# Fitting a helical minibinder to a crotonase-family protein

A surface that mixes exposed hydrocarbon with amides and backbone carbonyls poses a double problem: a binder must cover the greasy parts without leaving polar groups buried and unpaired. Such was the site on this target, a crotonase/enoyl-CoA hydratase family protein from Gammaproteobacteria. All structures and binding effects described here came from computation, not experiment.

Target sequence: MTYSLENSIAILRFDDGKANAVSHAFIDQMMDGLDKAEQEAGAVVVLGREGMFSAGFDLKEIQKGPEAAASLVGRGAAMMHRMFSYPMPLVAGSTGHAIAAGAFMLLASDTRVGASGDFRIGLNETAISMVLPVFGFELARTRLSKRHQTAAVIQAQLFPPEEARDAGFLDHVVDADKVEATCIEAATTLAELPTQVYGAQKRKLRENPLARMAADLN

Starting binder, 63 residues: MEINEEIEILLKEVENGIISIKEAIKRLRDFYSRVQSNYDEESFGILLQAIEAQAIVIEAEGR

Co-folded model of the target and the binder:
Amino acid sequence: MTYSLENSIAILRFDDGKANAVSHAFIDQMMDGLDKAEQEAGAVVVLGREGMFSAGFDLKEIQKGPEAAASLVGRGAAMMHRMFSYPMPLVAGSTGHAIAAGAFMLLASDTRVGASGDFRIGLNETAISMVLPVFGFELARTRLSKRHQTAAVIQAQLFPPEEARDAGFLDHVVDADKVEATCIEAATTLAELPTQVYGAQKRKLRENPLARMAADLN
Amino acid sequence: MEINEEIEILLKEVENGIISIKEAIKRLRDFYSRVQSNYDEESFGILLQAIEAQAIVIEAEGR
Repeated sequence: MTYSLENSIAILRFDDGKANAVSHAFIDQMMDGLDKAEQEAGAVVVLGREGMFSAGFDLKEIQKGPEAAASLVGRGAAMMHRMFSYPMPLVAGSTGHAIAAGAFMLLASDTRVGASGDFRIGLNETAISMVLPVFGFELARTRLSKRHQTAAVIQAQLFPPEEARDAGFLDHVVDADKVEATCIEAATTLAELPTQVYGAQKRKLRENPLARMAADLN
Repeated sequence: MEINEEIEILLKEVENGIISIKEAIKRLRDFYSRVQSNYDEESFGILLQAIEAQAIVIEAEGR
């Protein structure tokens, strides 16, 4: 991850050259970057790499055994709670595929700008005989269009970017080379809102799902 | 133990276009049903999700 601050906008760029897997290192970097930005920025932009936002939890960590898998998912839940409760504008630039925990990070963000292209966005749990974890269910129920919740959650449909916008994973879809600039423009505009009121309004609006997510963290 | 070796084989076959993602998931479920593993059903579900997500990315980029 790289961290940059320009014109009061913090930019967190994740590029592992591969899947941008949500590992312990990814979570550490996200949490540290969000903490740093809270002290010195007016808004945050989170970006992936060309063609990839994130494909979900780190397979290599999960392969260490069931205790490692539970630990990673538990820390992922804490990261999602931090993102969903973040006290200032949080803008995600979905630079490509966003699957499983990748899609949950989009649902946990305020404004989501996606790259057009042949990308898959969504939640695959039902297709693999899994029920969404508590944090994932709260994010999906809160942020997805009611019209699309059956397809996205119950039926495990993965969406191309334009349909993912209609479903509520994204707010805008733009050419891939415009994602970063569009995110920065959105963050700049949102940072002009009074930060304390922005954060208070967000936490009040999201009070019930945040409480249910927090109750499951231990 | 052996499940991690099977995963590596299946992901390589998906990468090389030898099998589909759907076939890889089916074979891994069949493998899990036949061998003893330290993964219970819940933790195996977490493992399978990560594998399918990674296989989706591999197939999309390898096209």

In the starting model, the binder's third helix ran across the site, touching target Leu59, Ile62 and Gln63 on one side and target Ile99, Asn124, Glu125, Ile128 and Met130 on the other. The first two helices and a loop added flanking contacts. Every mutation below was made in the binder, and each variant was built on and compared with the current lead, the best design up to that point.

## 1. Ile7 to Tyr, Gln54 to Ser

Where Ile7 became Tyr and Gln54 became Ser, predicted affinity fell sharply. Ile7, in the first helix, had rested on target Gln63, and Gln54, in the third, on target Leu59. The variant had no reliable binding pose. The ring may have crowded one contact, or serine fallen short of the other.

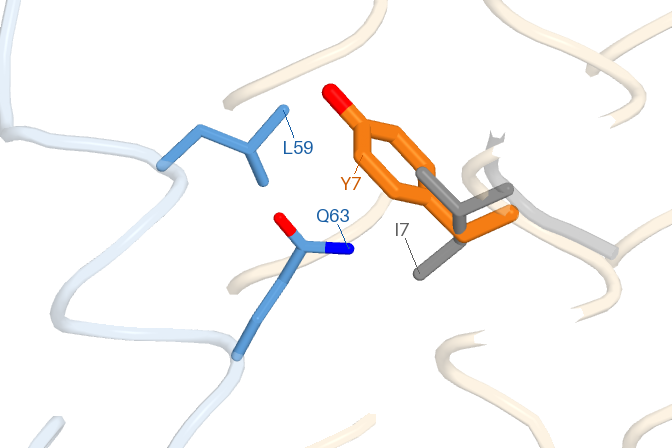
Ile7 to Tyr near target Leu59 and Gln63, with the variant laid onto the earlier pose (old side chain gray, new one orange, target residues blue). In every panel, a dashed line is a polar contact in that particular model; the text follows the consensus of the predictions, so the two can differ.

## 2. Asn4 to Trp, Leu48 to Met, Gln49 to Trp

With Asn4 changed to Trp, Leu48 to Met and Gln49 to Trp, the binder was predicted to bind far less strongly. Asn4 had hydrogen-bonded to target Gln63, Gln49 had done so to target Asn124 and Glu125, and Leu48 had touched target Ile128. No dependable pose emerged. Replacing small bonding amides with bulky indoles was a plausible cause, though no mutation was tested alone.

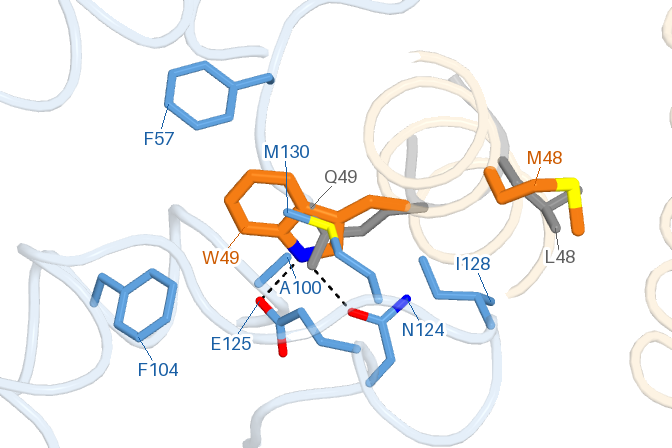
Gln49 to Trp and Leu48 to Met, with target Phe57, Asn124, Glu125, Ile128 and Met130.

## 3. Leu11 to Phe, Arg29 to Ala, Ile56 to Glu

Against the current lead, Leu11 to Phe, Arg29 to Ala and Ile56 to Glu together came out far worse in the predictions. Leu11 had only grazed target Leu59, but Arg29, in the second helix, had bonded to the backbone of target Ala127, and Ile56 had lain against target Ile99. The variant could not be placed with confidence. Losing that bond, or putting a charge against hydrocarbon, could each have contributed.

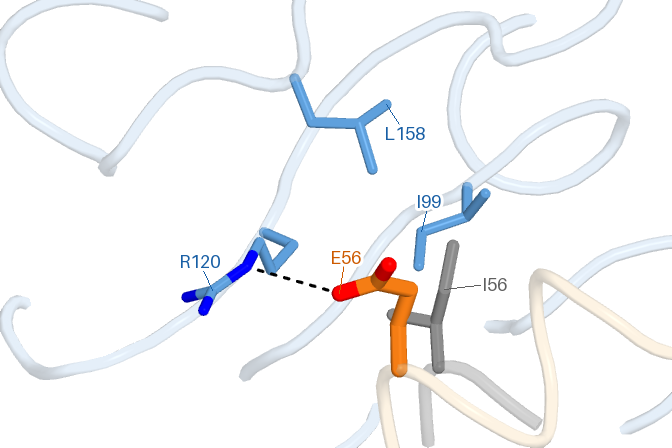
Ile56 to Glu beside target Ile99, Arg120 and Leu158.

## 4. Leu47 to Phe, Glu52 to His

For Leu47 to Phe with Glu52 to His, the computed call was no real difference. Phe47 kept leucine's contacts with target Ile62 and Gln63 and also reached target Leu59. His52 hydrogen-bonded to target Asn124, which the glutamate had only brushed. Elsewhere, Asn4 lost its bond to the backbone of target Gln63 and Glu61 its salt bridge to target Arg49, so gains and losses may have cancelled. The starting design remained the lead.

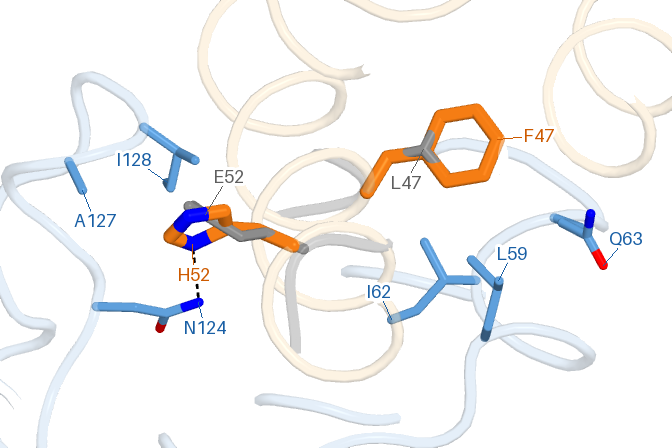
Leu47 to Phe and Glu52 to His, with target Leu59, Ile62, Gln63, Asn124 and Ile128.

## 5. Glu8 to Asn, Gln49 to Asn

Modelled affinity climbed when Glu8 and Gln49 both became Asn. Position 8, previously without a steady contact, now hydrogen-bonded to target Gln63. Asn49 bonded to target Asn124 through both backbone and side chain and touched target Met130, while giving up glutamine's bond to target Glu125. The shorter amide may have fitted this partly polar spot better, although credit could not be divided. Both mutations were carried forward.

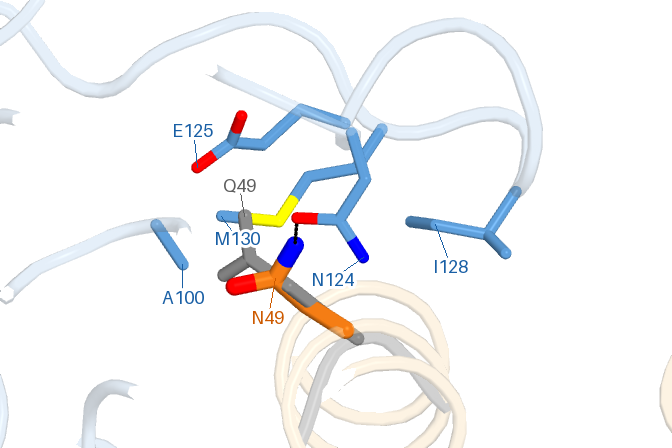
Gln49 to Asn among target Ala100, Asn124, Glu125, Ile128 and Met130.

## 6. Leu47 to Asp, Ile56 to Val

Changing Leu47 to Asp and Ile56 to Val gave a binder expected to hold the target much more weakly. Leu47 had covered target Ile62 and Gln63, while Ile56 in the current lead met target Ile99, Arg120 and Leu158. No trustworthy pose was found. Burying a carboxylate seemed the harsher change, but the smaller valine could also have cost packing.

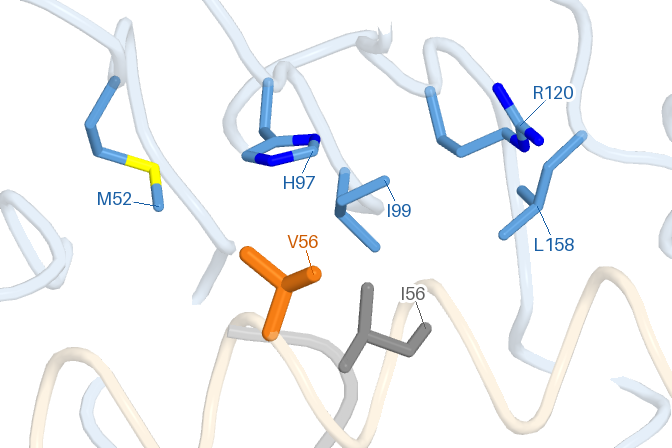
Ile56 to Val near target His97, Ile99, Arg120 and Leu158.

## 7. Ile51 to Phe

Ile51 to Phe, on its own, was predicted to improve on the current lead. Ile51 had sat against target Leu59, yet the ring hardly reached it. Ile7 regained a contact with target Gln63, and Asn8 lost its bond there. These contacts did not explain the gain; altered packing within the binder was one possibility. Phe51 was kept.

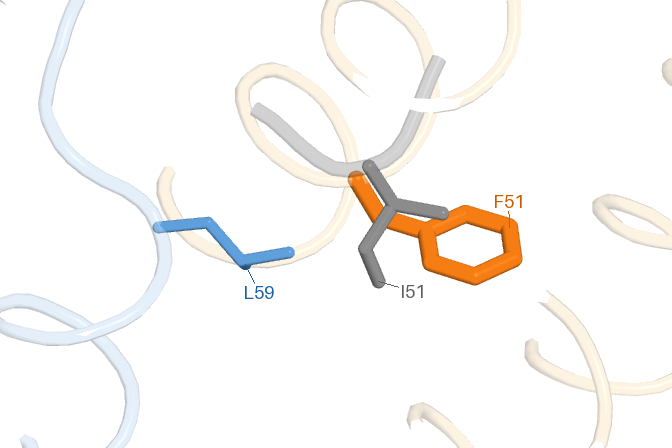
Ile51 to Phe beside target Leu59.

## 8. Ala50 to Met, Ala60 to Ser

The prediction for Ala50 to Met with Ala60 to Ser was far worse binding. Ala50 had touched target Leu59, and methionine extended to target Gly56 and Phe57 as well. Ser60 turned a packing contact with target His97 into a hydrogen bond. The added contacts did not account for the loss, though methionine may have been too large for a closely seated helix face.

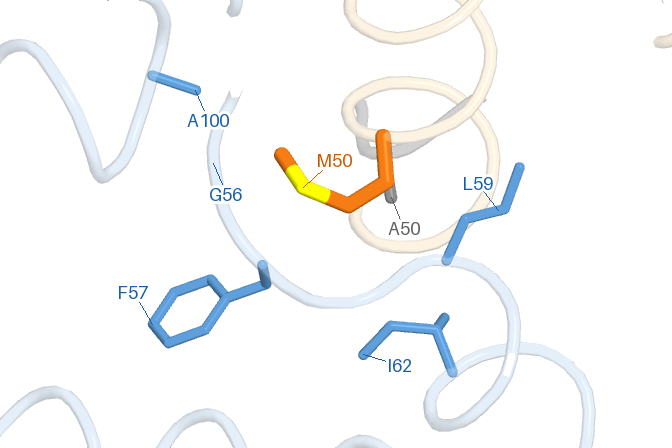
Ala50 to Met among target Gly56, Phe57, Leu59, Ile62 and Ala100.

## 9. Gly45 to Leu, Glu52 to Ser

Where Gly45 became Leu and Glu52 became Ser, computed affinity rose. Glycine had scarcely met the target, whereas Leu45 lay against the target loop at Ser129 and Met130. Ser52 preserved the hydrogen bond that Glu52 had by then formed with target Asn124, and Asn49 traded its side-chain bond to that residue for one to target Glu125. Leucine plausibly helped by covering the methionine and steadying the third helix, but it was not tested alone. This variant became the lead.

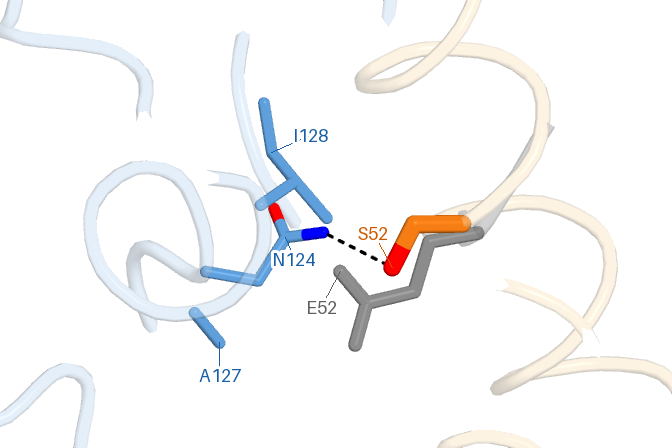
Glu52 to Ser near target Asn124, Ala127 and Ile128.

## 10. Glu41 to Pro

With Glu41 changed to Pro, the binder was predicted to bind about as strongly as before. Neither residue made steady contact with the target, although Ile46 newly touched target Ala69. Proline is often tolerated in a helix's first turn, which may have applied here. The lead was unchanged.

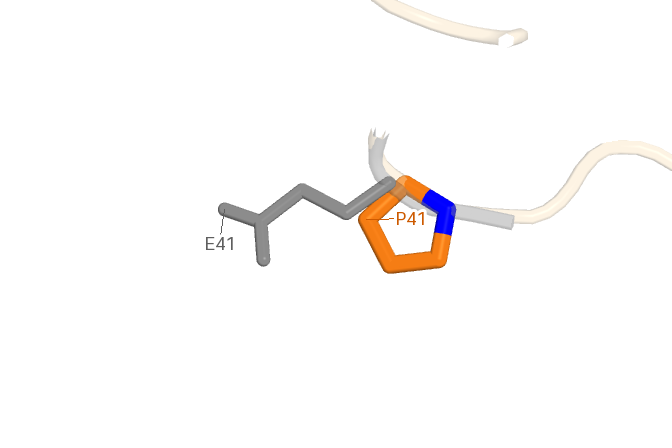
Glu41 to Pro, with no target residue close enough to draw.

## 11. Asn38 to Pro, Ala53 to Ser, Glu61 to Asp

Asn38 to Pro, Ala53 to Ser and Glu61 to Asp together bettered the current lead in the predictions. Pro38, in the loop before the third helix, kept the contact with target Pro66, and position 53 still only skimmed the target. Asp61 exchanged the salt bridge to target Arg49 for a hydrogen bond to target His97. A stiffer loop or the new bond could have been responsible. All three mutations were carried forward.

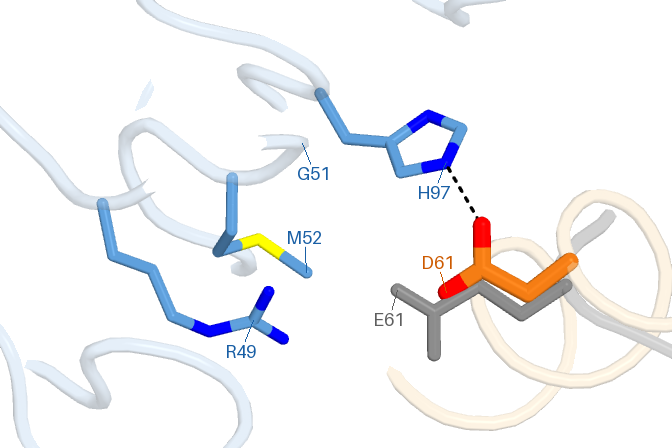
Glu61 to Asp near target Arg49, Met52 and His97.

## 12. Arg29 to Gln, Leu47 to Pro

For Arg29 to Gln with Leu47 to Pro, the modelled verdict was a large loss. Arg29 had been bonding to target Ser129 and the backbone of target Ile128, and Leu47 still covered target Ile62 and Gln63. The pose became uncertain. A mid-helix proline probably distorted the main binding helix, and glutamine may have lacked arginine's reach.

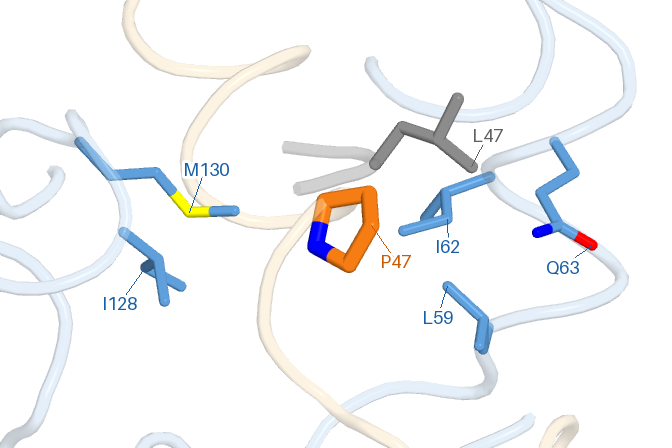
Leu47 to Pro, with target Leu59, Ile62, Gln63, Ile128 and Met130.

## 13. Leu48 to Asn, Arg63 to Ala

Predicted affinity was preserved when Leu48 became Asn and Arg63 became Ala. Asn48 touched target Ile128 as leucine had, and the binder's last residue had no steady partner in either form. Ile7 slipped off target Gln63. Neither mutated side chain appeared essential, and the lead stood.

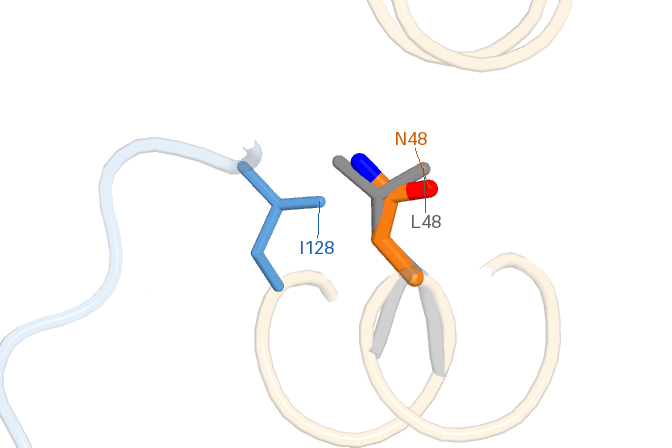
Leu48 to Asn beside target Ile128.

## 14. Asn8 to His, Ile25 to Ala

Changing Asn8 to His and Ile25 to Ala was expected to weaken binding greatly. Asn8 had been only lightly in touch with target Gln63, while Ile25, in the second helix, had pressed on target Ile128. No convincing pose remained. Truncating Ile25 may have removed both a hydrophobic contact and support for the helical bundle, but histidine could not be ruled out.

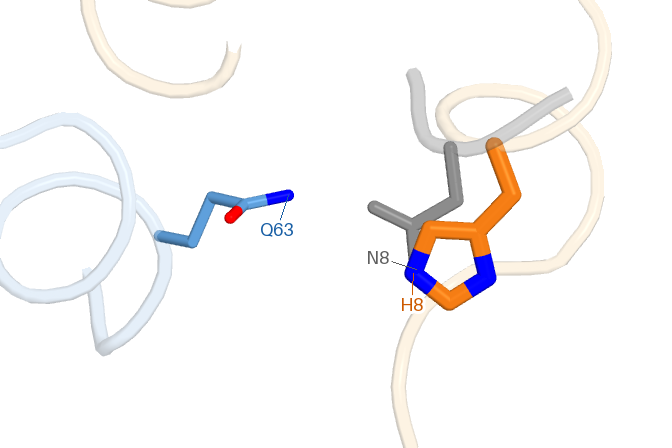
Asn8 to His near target Gln63, with the variant laid onto the earlier pose.

## 15. Leu48 to Gly

Leu48 to Gly was computed to be roughly equivalent to the current lead. Contact with target Ile128 nearly vanished, Asn49 lost its bond to target Glu125, and Ile7 again left target Gln63. This single mutation suggested that Leu48 contributed little, despite sitting at the interface. The lead retained its leucine.

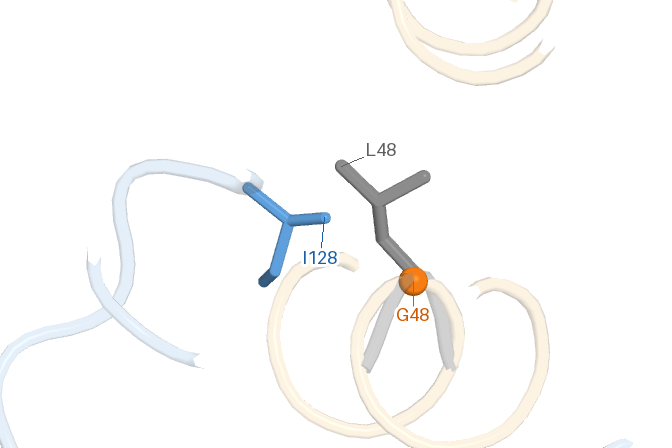
Leu48 to Gly beside target Ile128.

## 16. Pro38 to Asn, Leu45 to Gly

The computed call on Pro38 to Asn with Leu45 to Gly was worse. Both restored starting residues. Position 38 touched target Pro66 either way, but glycine gave up the packing on target Ser129 and Met130. This supported a role for Leu45, without separating it from the loop proline.

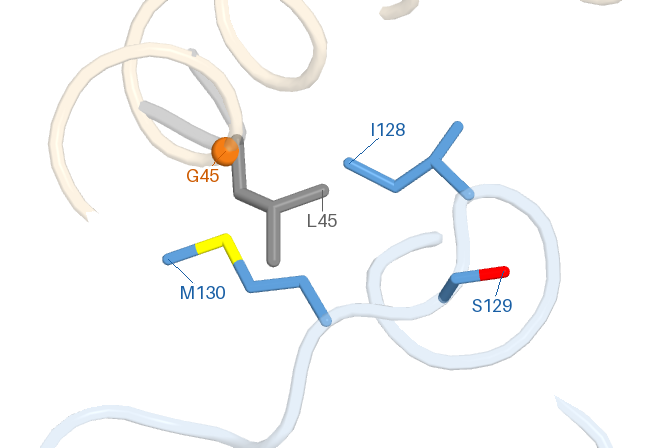
Leu45 to Gly, with target Ile128, Ser129 and Met130.

## 17. Leu45 to Met, Arg63 to Lys

Where Leu45 became Met and Arg63 became Lys, modelled affinity held about level. Met45 still lay on target Met130, though no longer on Ser129, and Lys63 found no lasting partner. Another sizeable nonpolar side chain apparently served at position 45. The lead was not replaced.

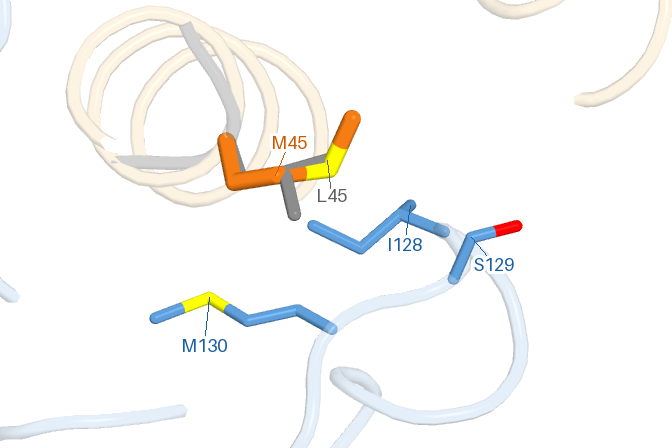
Leu45 to Met, with target Ile128, Ser129 and Met130.

## The best design and what the site asked for

Variant 11 was the best overall, with a confidently modelled interface and far better predicted binding than the start. It carried Asn8, Pro38, Leu45, Asn49, Phe51, Ser52, Ser53 and Asp61.

Final binder: MEINEEINILLKEVENGIISIKEAIKRLRDFYSRVQSPYDEESFLILLNAFSSQAIVIEADGR

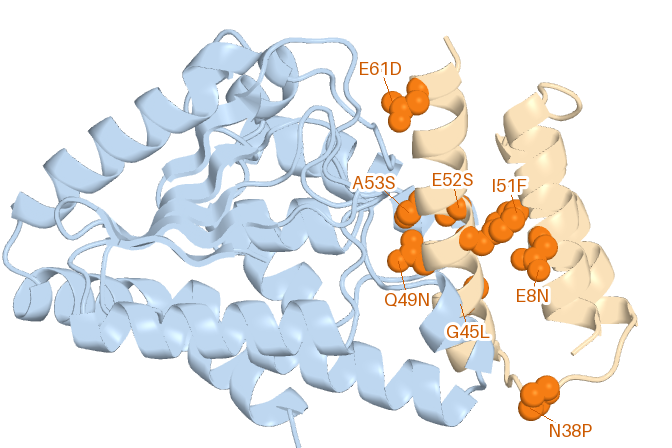
The final complex, with the target pale blue, the binder pale orange and side chains that differ from the start as orange spheres.

The predictions favored an unbroken third helix with a largely nonpolar face: Leu or Met at 45 against target Met130, Ile46 against target Ile62 and Val73, Leu or Phe at 47 against target Ile62 and Gln63, a small Ala50 against target Leu59, and Ile56 and Val57 toward target Ile99 and Met52, respectively. Phe51 was the only improvement isolated by a single mutation, and its cause remained unclear.

Among polar contacts, the preferred models had short side chains, with Asn49 bonding to target Glu125 and Asp61 to target His97. On the flanks, Asn4 and Tyr39 bonded to the target backbone around Gln63, Pro38 met target Pro66, and Ile25 and Arg29 held the region around target Ile128. Tyr39, Ile46 and Val57 were never varied, so their roles rested on the models alone. Positions 41, 48 and 63 tolerated substitution.

The large predicted losses all involved combined mutations, so the cautions are provisional. They argued against acidic residues at 47 or 56, proline at 47, bulky side chains at 4, 49 or 50, and shortening Ile25, Arg29 or Ile56.